Researcher: This site asks a binder to cover exposed leucine and phenylalanine side chains while accommodating the charges around them. The target is the S1 motif domain of polyribonucleotide nucleotidyltransferase from Polynucleobacter necessarius subsp. necessarius.

Target sequence: GKIYEGPVVKLLEFGALVNILPGKDGLLHISEISNERVKEVKDYLAEGQVVRVKLLAADERGRLRLSLK

Starting nanobody: EVQLVESGGGLVQPGGSLTLSCAASGSIPDLYIMAWYRQAPGKKRELVAEIWVDGEINYMDSVKGRFTISRDNAKNSVYLQMNSLRAEDTAVYYCAALDSGWSSWKAEHWGQGTLVTVSS

Structure prediction before any mutation:
């Protein structure tokens, strides 16, 4: 659950990539953007936007899962 | 480069069943999320179901209990079993995948689509 702040690097249909540490991007999945149903990521986020995200998990390969909730 | 190829679309009666398949070929990446999206005429493309590399699954509400997504990681393939089909399920169905490298995310990949028509 640690909180990070960083820019949205790329928008995807699956969500967004957010840089939270040097050289480390995490996946902000579309289901984690809002408690409301999000149909399109671009309606809520823009590339370059700085967001505060919670780190939900890291898997064995160091892939980071993030949440705005 | 990854290519996603869908198959299994067709015409089916209401209440019928159909299985969609999608296989990844080319330089076989680590496919973190595989998914099915659909787009009906005049509507925006919408997520139908997704399955994560660790087996986590999400469905859109209208298909829960009727559709089942599965994946075969050894074959880099994803499947959608569609039961109790309704006219509202008529759409072009797209296979999609999010690949990842060891230390970074790479790209989304999309198939060409396969048409499913539910009609008497």

Modeller: All structures and outcomes here are computed, not measured, with each effect judged by comparing predicted interfaces. Substitutions are in the binder, each variant is made from the incumbent (the best design so far), and numbering is sequential along each chain.

Researcher: What is the predicted binding consequence of A96V/S100D/W105I?

Modeller: None. In CDR3, Val96 keeps alanine's contact with target Phe14, Asp100 gains a salt bridge to target Arg63, and the Ile105 backbone hydrogen-bonds to target Lys10. These additions bring no net benefit, so the starting design stays.

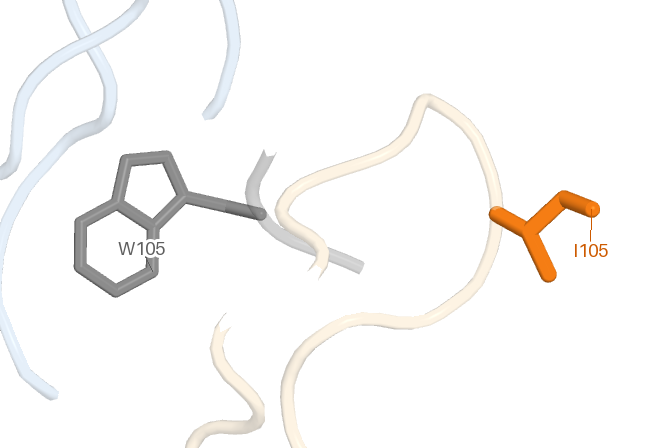
W105I, with the old binder overlaid on the new pose: old side chain gray, new orange, and no target residue (otherwise blue) near enough to draw. Here and below, any dashes link polar atoms that lie close in one sampled model; the description keeps to bonds found in a majority of the models.

Researcher: Can L98I out-bind the incumbent?

Modeller: No, it is predicted to fall short. Either side chain at this CDR3 position meets target Phe14 and Leu27, so the contacts don't explain the loss. Isoleucine's earlier branching may fit less comfortably.

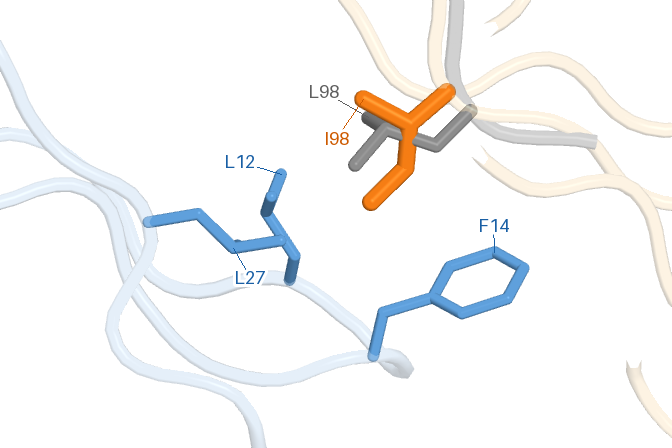
L98I with target Leu12, Phe14 and Leu27.

Researcher: Is W102G a stronger binder than the incumbent?

Modeller: No, it is modelled as equivalent and isn't kept. Trp102 in CDR3 has no stable target contact, and glycine only grazes target Arg63, suggesting the ring contributes little.

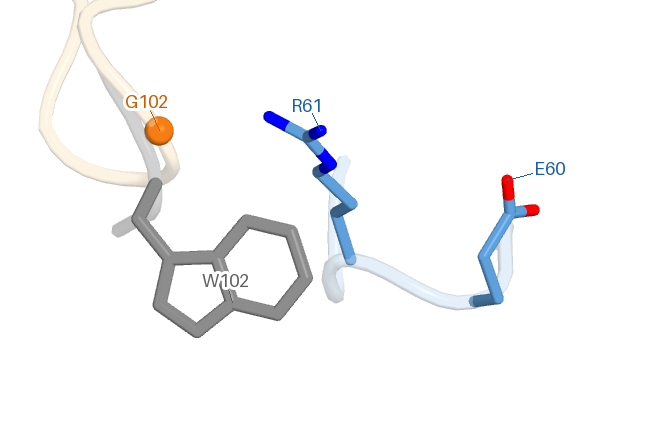
W102G with target Glu60 and Arg61.

Researcher: I only have budget for variants that improve binding. Does W52L qualify?

Modeller: It doesn't; predicted binding drops sharply. Trp52 in CDR2 lies against target Leu27, His29 and Arg65, whereas the leucine variant cannot be placed reliably. The broad ring is probably an anchor.

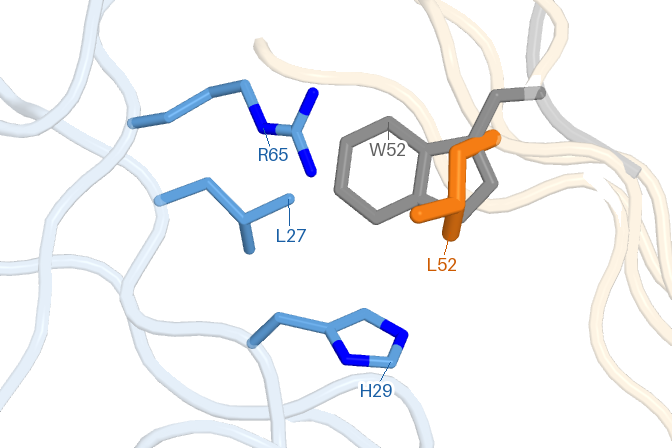
W52L overlaid on the earlier pose, with target Leu27, His29 and Arg65.

Researcher: Explain what Y32W/V53S/A107G does to binding.

Modeller: It enhances predicted binding and becomes the incumbent. Trp32 in CDR1 keeps tyrosine's contacts with target Leu27 and Arg63 and adds Arg65. Ser53 in CDR2 hydrogen-bonds to target Arg63, which valine only brushes. Position 107 has no steady contact either way. The larger ring and new hydroxyl may both help, but neither is isolated.

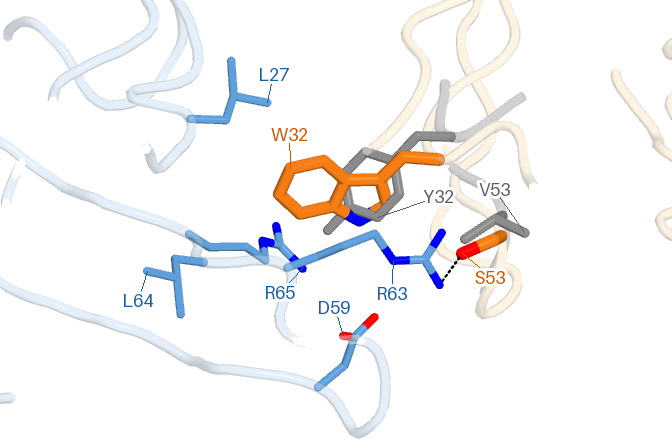
Y32W/V53S with target Leu27, Arg63 and Arg65.

Researcher: If built, would W32L/W102G/W105F beat the incumbent?

Modeller: Probably not; it is expected to fall short. Leu32 loses target Leu27 and Arg65, and Gly102 makes only glancing contacts. Phe105 gains target Leu17 and Asp25 through Leu27, but binder Glu108 loses a hydrogen bond to the target backbone. The losses apparently outweigh the gains.

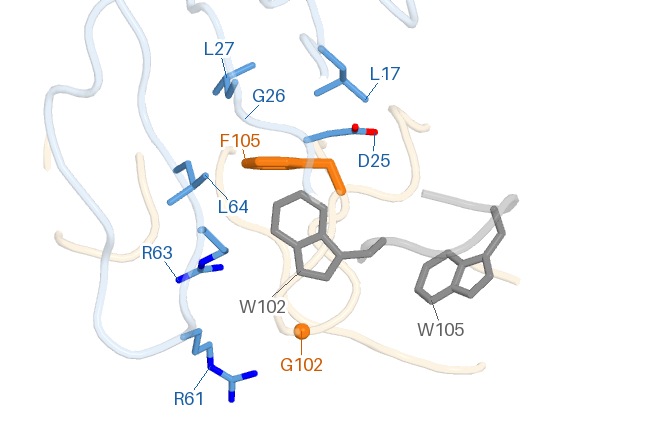
W102G/W105F, the old binder overlaid on the new pose, with target Leu17, Asp25, Leu27 and Arg63.

Researcher: Give me a verdict on the predicted effect of L31Y on binding.

Modeller: Decline. It is a large one, with no dependable pose. Leu31 in CDR1 hardly reaches target Arg63, so its contacts offer no explanation; perhaps tyrosine disturbs the loop.

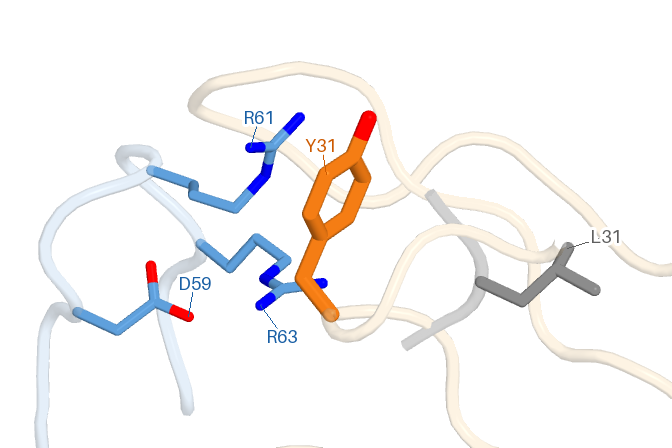
L31Y overlaid on the earlier pose, with target Asp59, Arg61 and Arg63.

Researcher: Can S100F/W102A out-bind the incumbent?

Modeller: Yes, by prediction it can, and both substitutions carry forward. Ser100 rests only against target Arg63; Phe100 also covers target Leu17 and Gly26 and hydrogen-bonds to Arg63 through its backbone. Where Trp102 skims target Gly62, Ala102 makes a backbone hydrogen bond to target Lys24, and binder Ser103 pairs backbones with target Asp25. Moving the aromatic bulk may let CDR3 settle onto nonpolar surface.

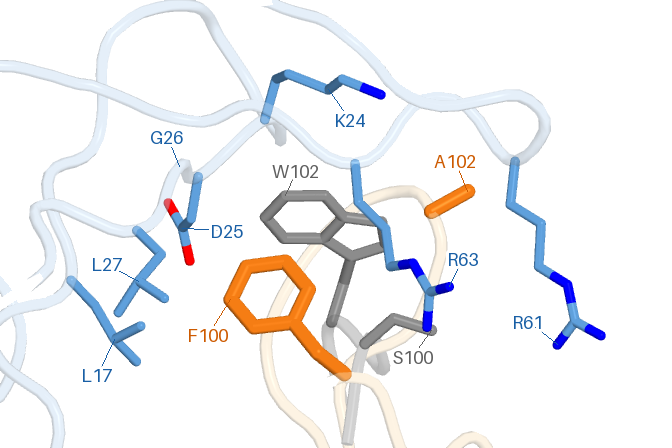
S100F/W102A with target Leu17, Lys24, Asp25, Gly26 and Arg63.

Researcher: Is F100H/S104G/E108R a stronger binder?

Modeller: No, it is predicted to be far weaker. His100 trades phenylalanine's contacts for a hydrogen bond to target Asp25, while position 104 stays peripheral. Glu108 in CDR3 hydrogen-bonds to the backbone of target Glu13 and Phe14; arginine loses this and touches only target Leu12. Either loss could be responsible.

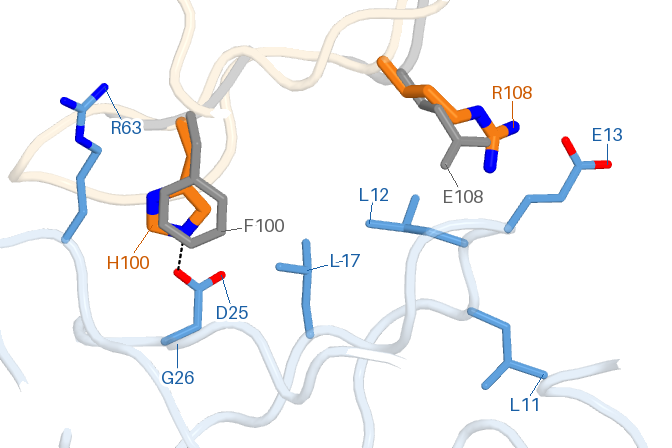
F100H/E108R with target Leu12, Glu13, Leu17 and Asp25.

Researcher: Does W32Q/F100V qualify for my budget?

Modeller: It doesn't; computed binding falls steeply. Gln32 and Val100 each retain only target Arg63, and the backbone bonds from binder Ala102 and Ser103 disappear. A new salt bridge from binder Lys106 to target Asp25 seems a poor exchange for two aromatic rings.

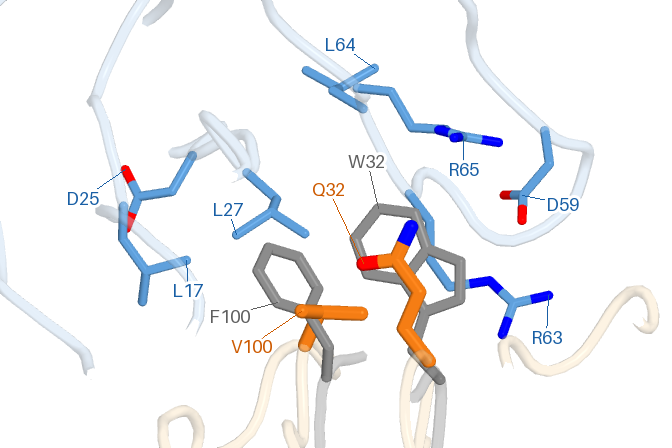
W32Q/F100V with target Leu17, Leu27, Arg63 and Arg65.

Researcher: What does W105F do to binding?

Modeller: It enhances modelled binding, giving a new incumbent. Both rings lie against target Lys10, Leu12 and Leu17, and binder Ser103 loses its backbone bond, so the contacts don't account for the gain. The smaller, wholly nonpolar ring may suit the leucines better.

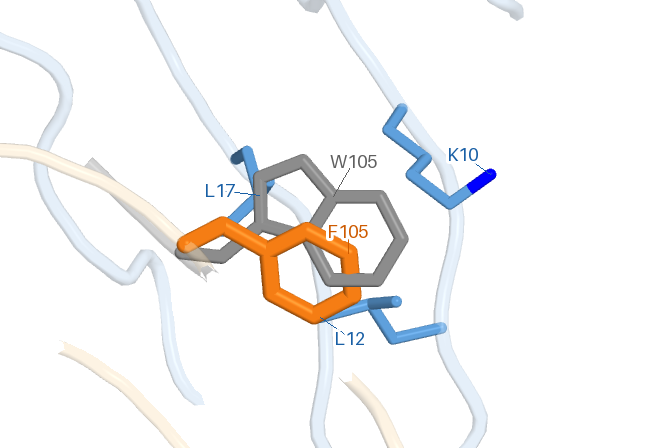
W105F with target Lys10, Leu12 and Leu17.

Researcher: Assuming W32Q alone were built, would it beat the incumbent?

Modeller: Probably not; it is predicted to fall far short. Glutamine keeps target Arg63 but gives up Leu27 and Arg65, and binder Phe100 loses target Leu17. This isolates position 32, where a broad ring plausibly covers both the leucine and the flat arginine groups.

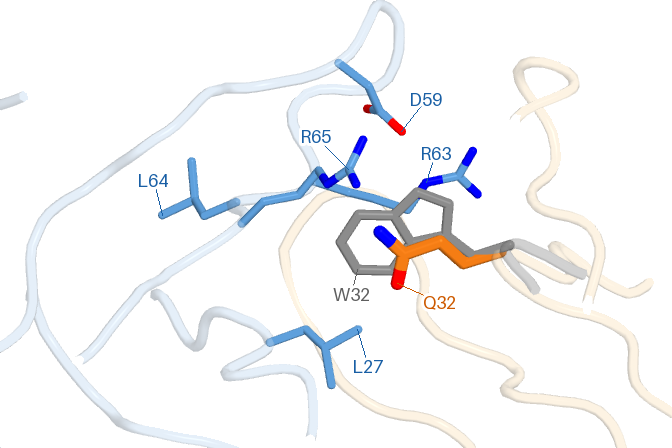
W32Q with target Leu27, Arg63 and Arg65.

Researcher: Sum up the predicted binding effect of W32Y/F100S/G101S.

Modeller: Decline. Tyr32 misses target Arg65, Ser100 hydrogen-bonds to target Arg63 but leaves Leu17 and Gly26, and Ser101 finds no lasting partner. Binder Phe105 also loses target Lys10 and Leu12. Reduced coverage is the likely cause.

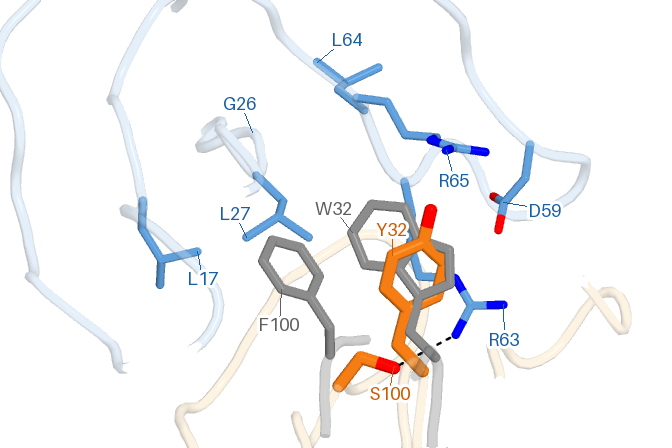
W32Y/F100S with target Leu17, Leu27, Arg63 and Arg65.

Researcher: Can A35M/E50G out-bind the incumbent?

Modeller: No, its predicted binding falls far short. Gly50 in CDR2 removes glutamate's hydrogen bond and contact with target His29. Met35 in CDR1 still meets target Phe14, but binder Ile33 and Ala96 no longer do. Crowding, the missing bond or both could explain it.

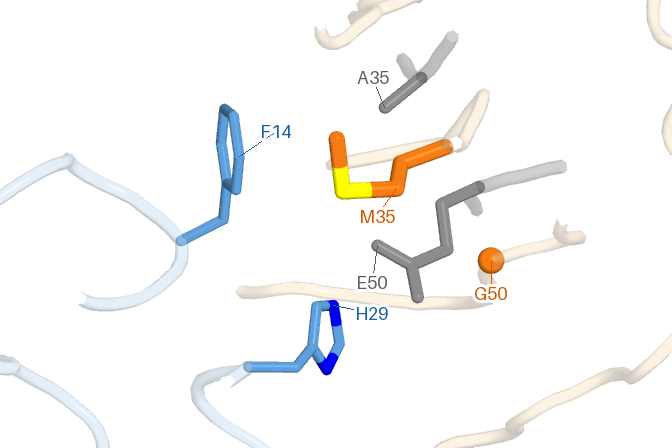
A35M/E50G with target Phe14 and His29.

Researcher: Is E56W a stronger binder than the incumbent?

Modeller: No, it is modelled as weaker. Glu56 in CDR2 forms a salt bridge with target Arg65, which tryptophan merely grazes, and binder Trp52 loses target Leu27. Charge pairing appears more useful here than bulk.

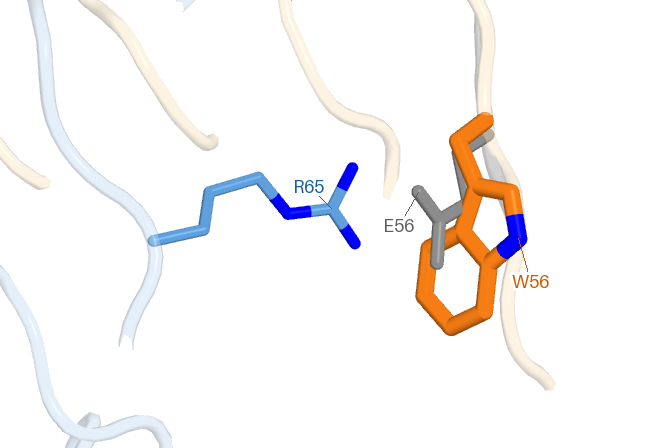
E56W with target Arg65.

Researcher: Does W32Y/F100L/F105Y earn a place in my budget?

Modeller: It doesn't; expected binding goes down greatly. Tyr32 loses target Arg65. Leu100 keeps target Leu17 and the backbone bond but no longer covers target Gly26 or Arg63. Tyr105 retains phenylalanine's partners, though its hydroxyl may be costly beside leucines. Their individual shares are unresolved.

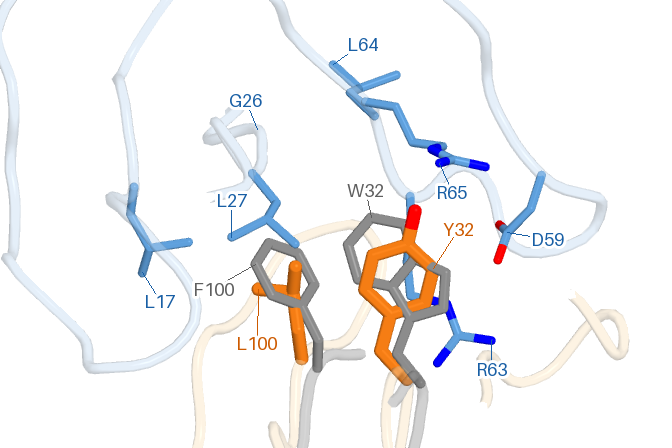
W32Y/F100L with target Leu17, Gly26, Arg63 and Arg65.

Researcher: Explain how F105Y/E108K affects binding.

Modeller: It severely impairs predicted binding. Tyr105 keeps the same partners. Lys108 gains a salt bridge to target Glu13 but loses the hydrogen bonds to the target backbone. Like arginine, lysine cannot replace glutamate as an acceptor, a plausible cause, though neither substitution appears alone.

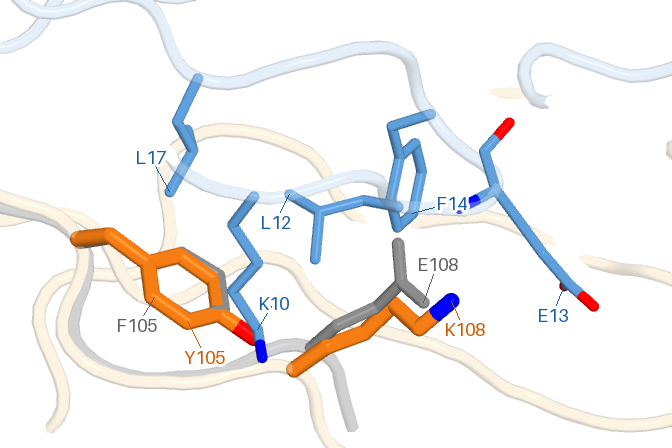
F105Y/E108K with target Lys10, Leu12, Glu13 and Phe14.

Researcher: If built, would L98F/A102L beat the incumbent?

Modeller: Probably not; it is computed to fall short. Phe98 adds target Leu12 to Phe14 and Leu27, and Leu102 replaces alanine's fleeting contacts with a backbone bond to target Arg61. However, binder Trp52 loses target Leu27, so the extra bulk may shift the fit.

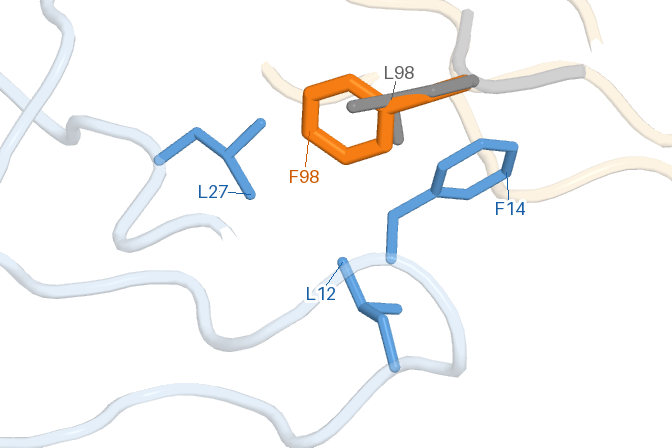
L98F with target Leu12, Phe14 and Leu27.

Researcher: What is the predicted binding consequence of A97Y?

Modeller: Decline. Both residues at this CDR3 position scarcely reach target Phe14, and backbone hydrogen bonds appear elsewhere, so the contacts leave the loss unexplained.

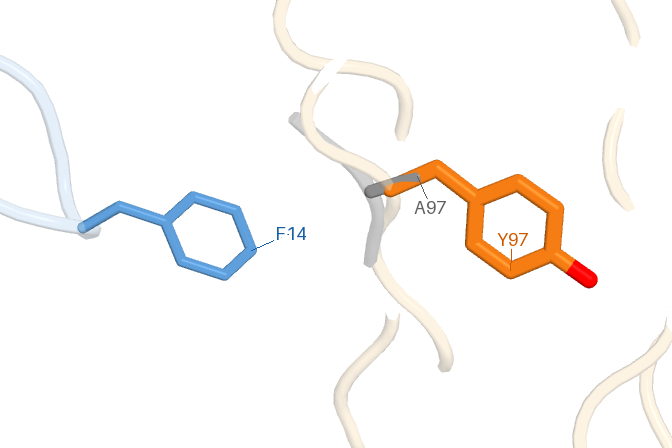
A97Y with target Phe14.

Researcher: Which design is best overall?

Modeller: The one carrying Y32W/V53S/S100F/W102A/W105F/A107G. It is predicted to bind far better than the start, with a confidently modelled interface.

Final sequence: EVQLVESGGGLVQPGGSLTLSCAASGSIPDLWIMAWYRQAPGKKRELVAEIWSDGEINYMDSVKGRFTISRDNAKNSVYLQMNSLRAEDTAVYYCAALDFGASSFKGEHWGQGTLVTVSS

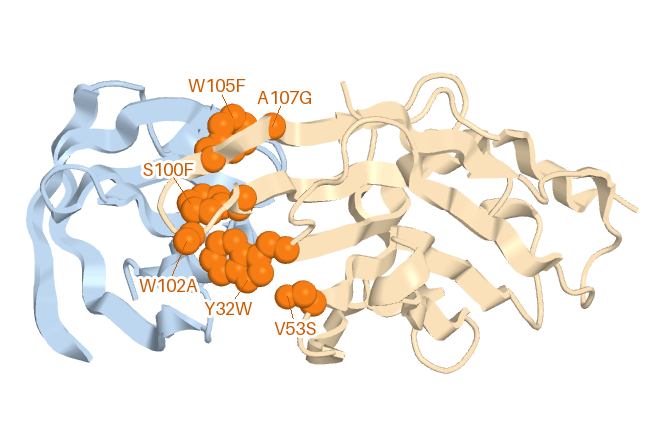
The final complex, target pale blue and binder pale orange, with side chains that differ from the start as orange spheres.

Researcher: What does this target want from a binder?

Modeller: The predictions favor aromatic cover for its exposed strands: Trp32 and Trp52 over target Leu27 and Arg65, Phe100 across target Leu17, Gly26 and Arg63, and Phe105 against target Lys10, Leu12 and Leu17. Aliphatic Ile33, Ala35, Ala96 and Leu98 surround target Phe14, and enlarging residues there shows no benefit.

They also favor polar groups with specific partners: Glu50 for target His29, Ser53 for target Arg63, Glu56 for target Arg65, and Glu108 for the backbone of target Glu13 and Phe14.

They argue against shrinking binder positions 32, 52 or 100, putting isoleucine at 98, or putting tyrosine at 31 or 97. Tyrosine at 105 and positive charge at 108 also look unfavorable, though only combined substitutions support that. An added salt bridge does not appear to repay lost aromatic cover or lost backbone hydrogen bonds.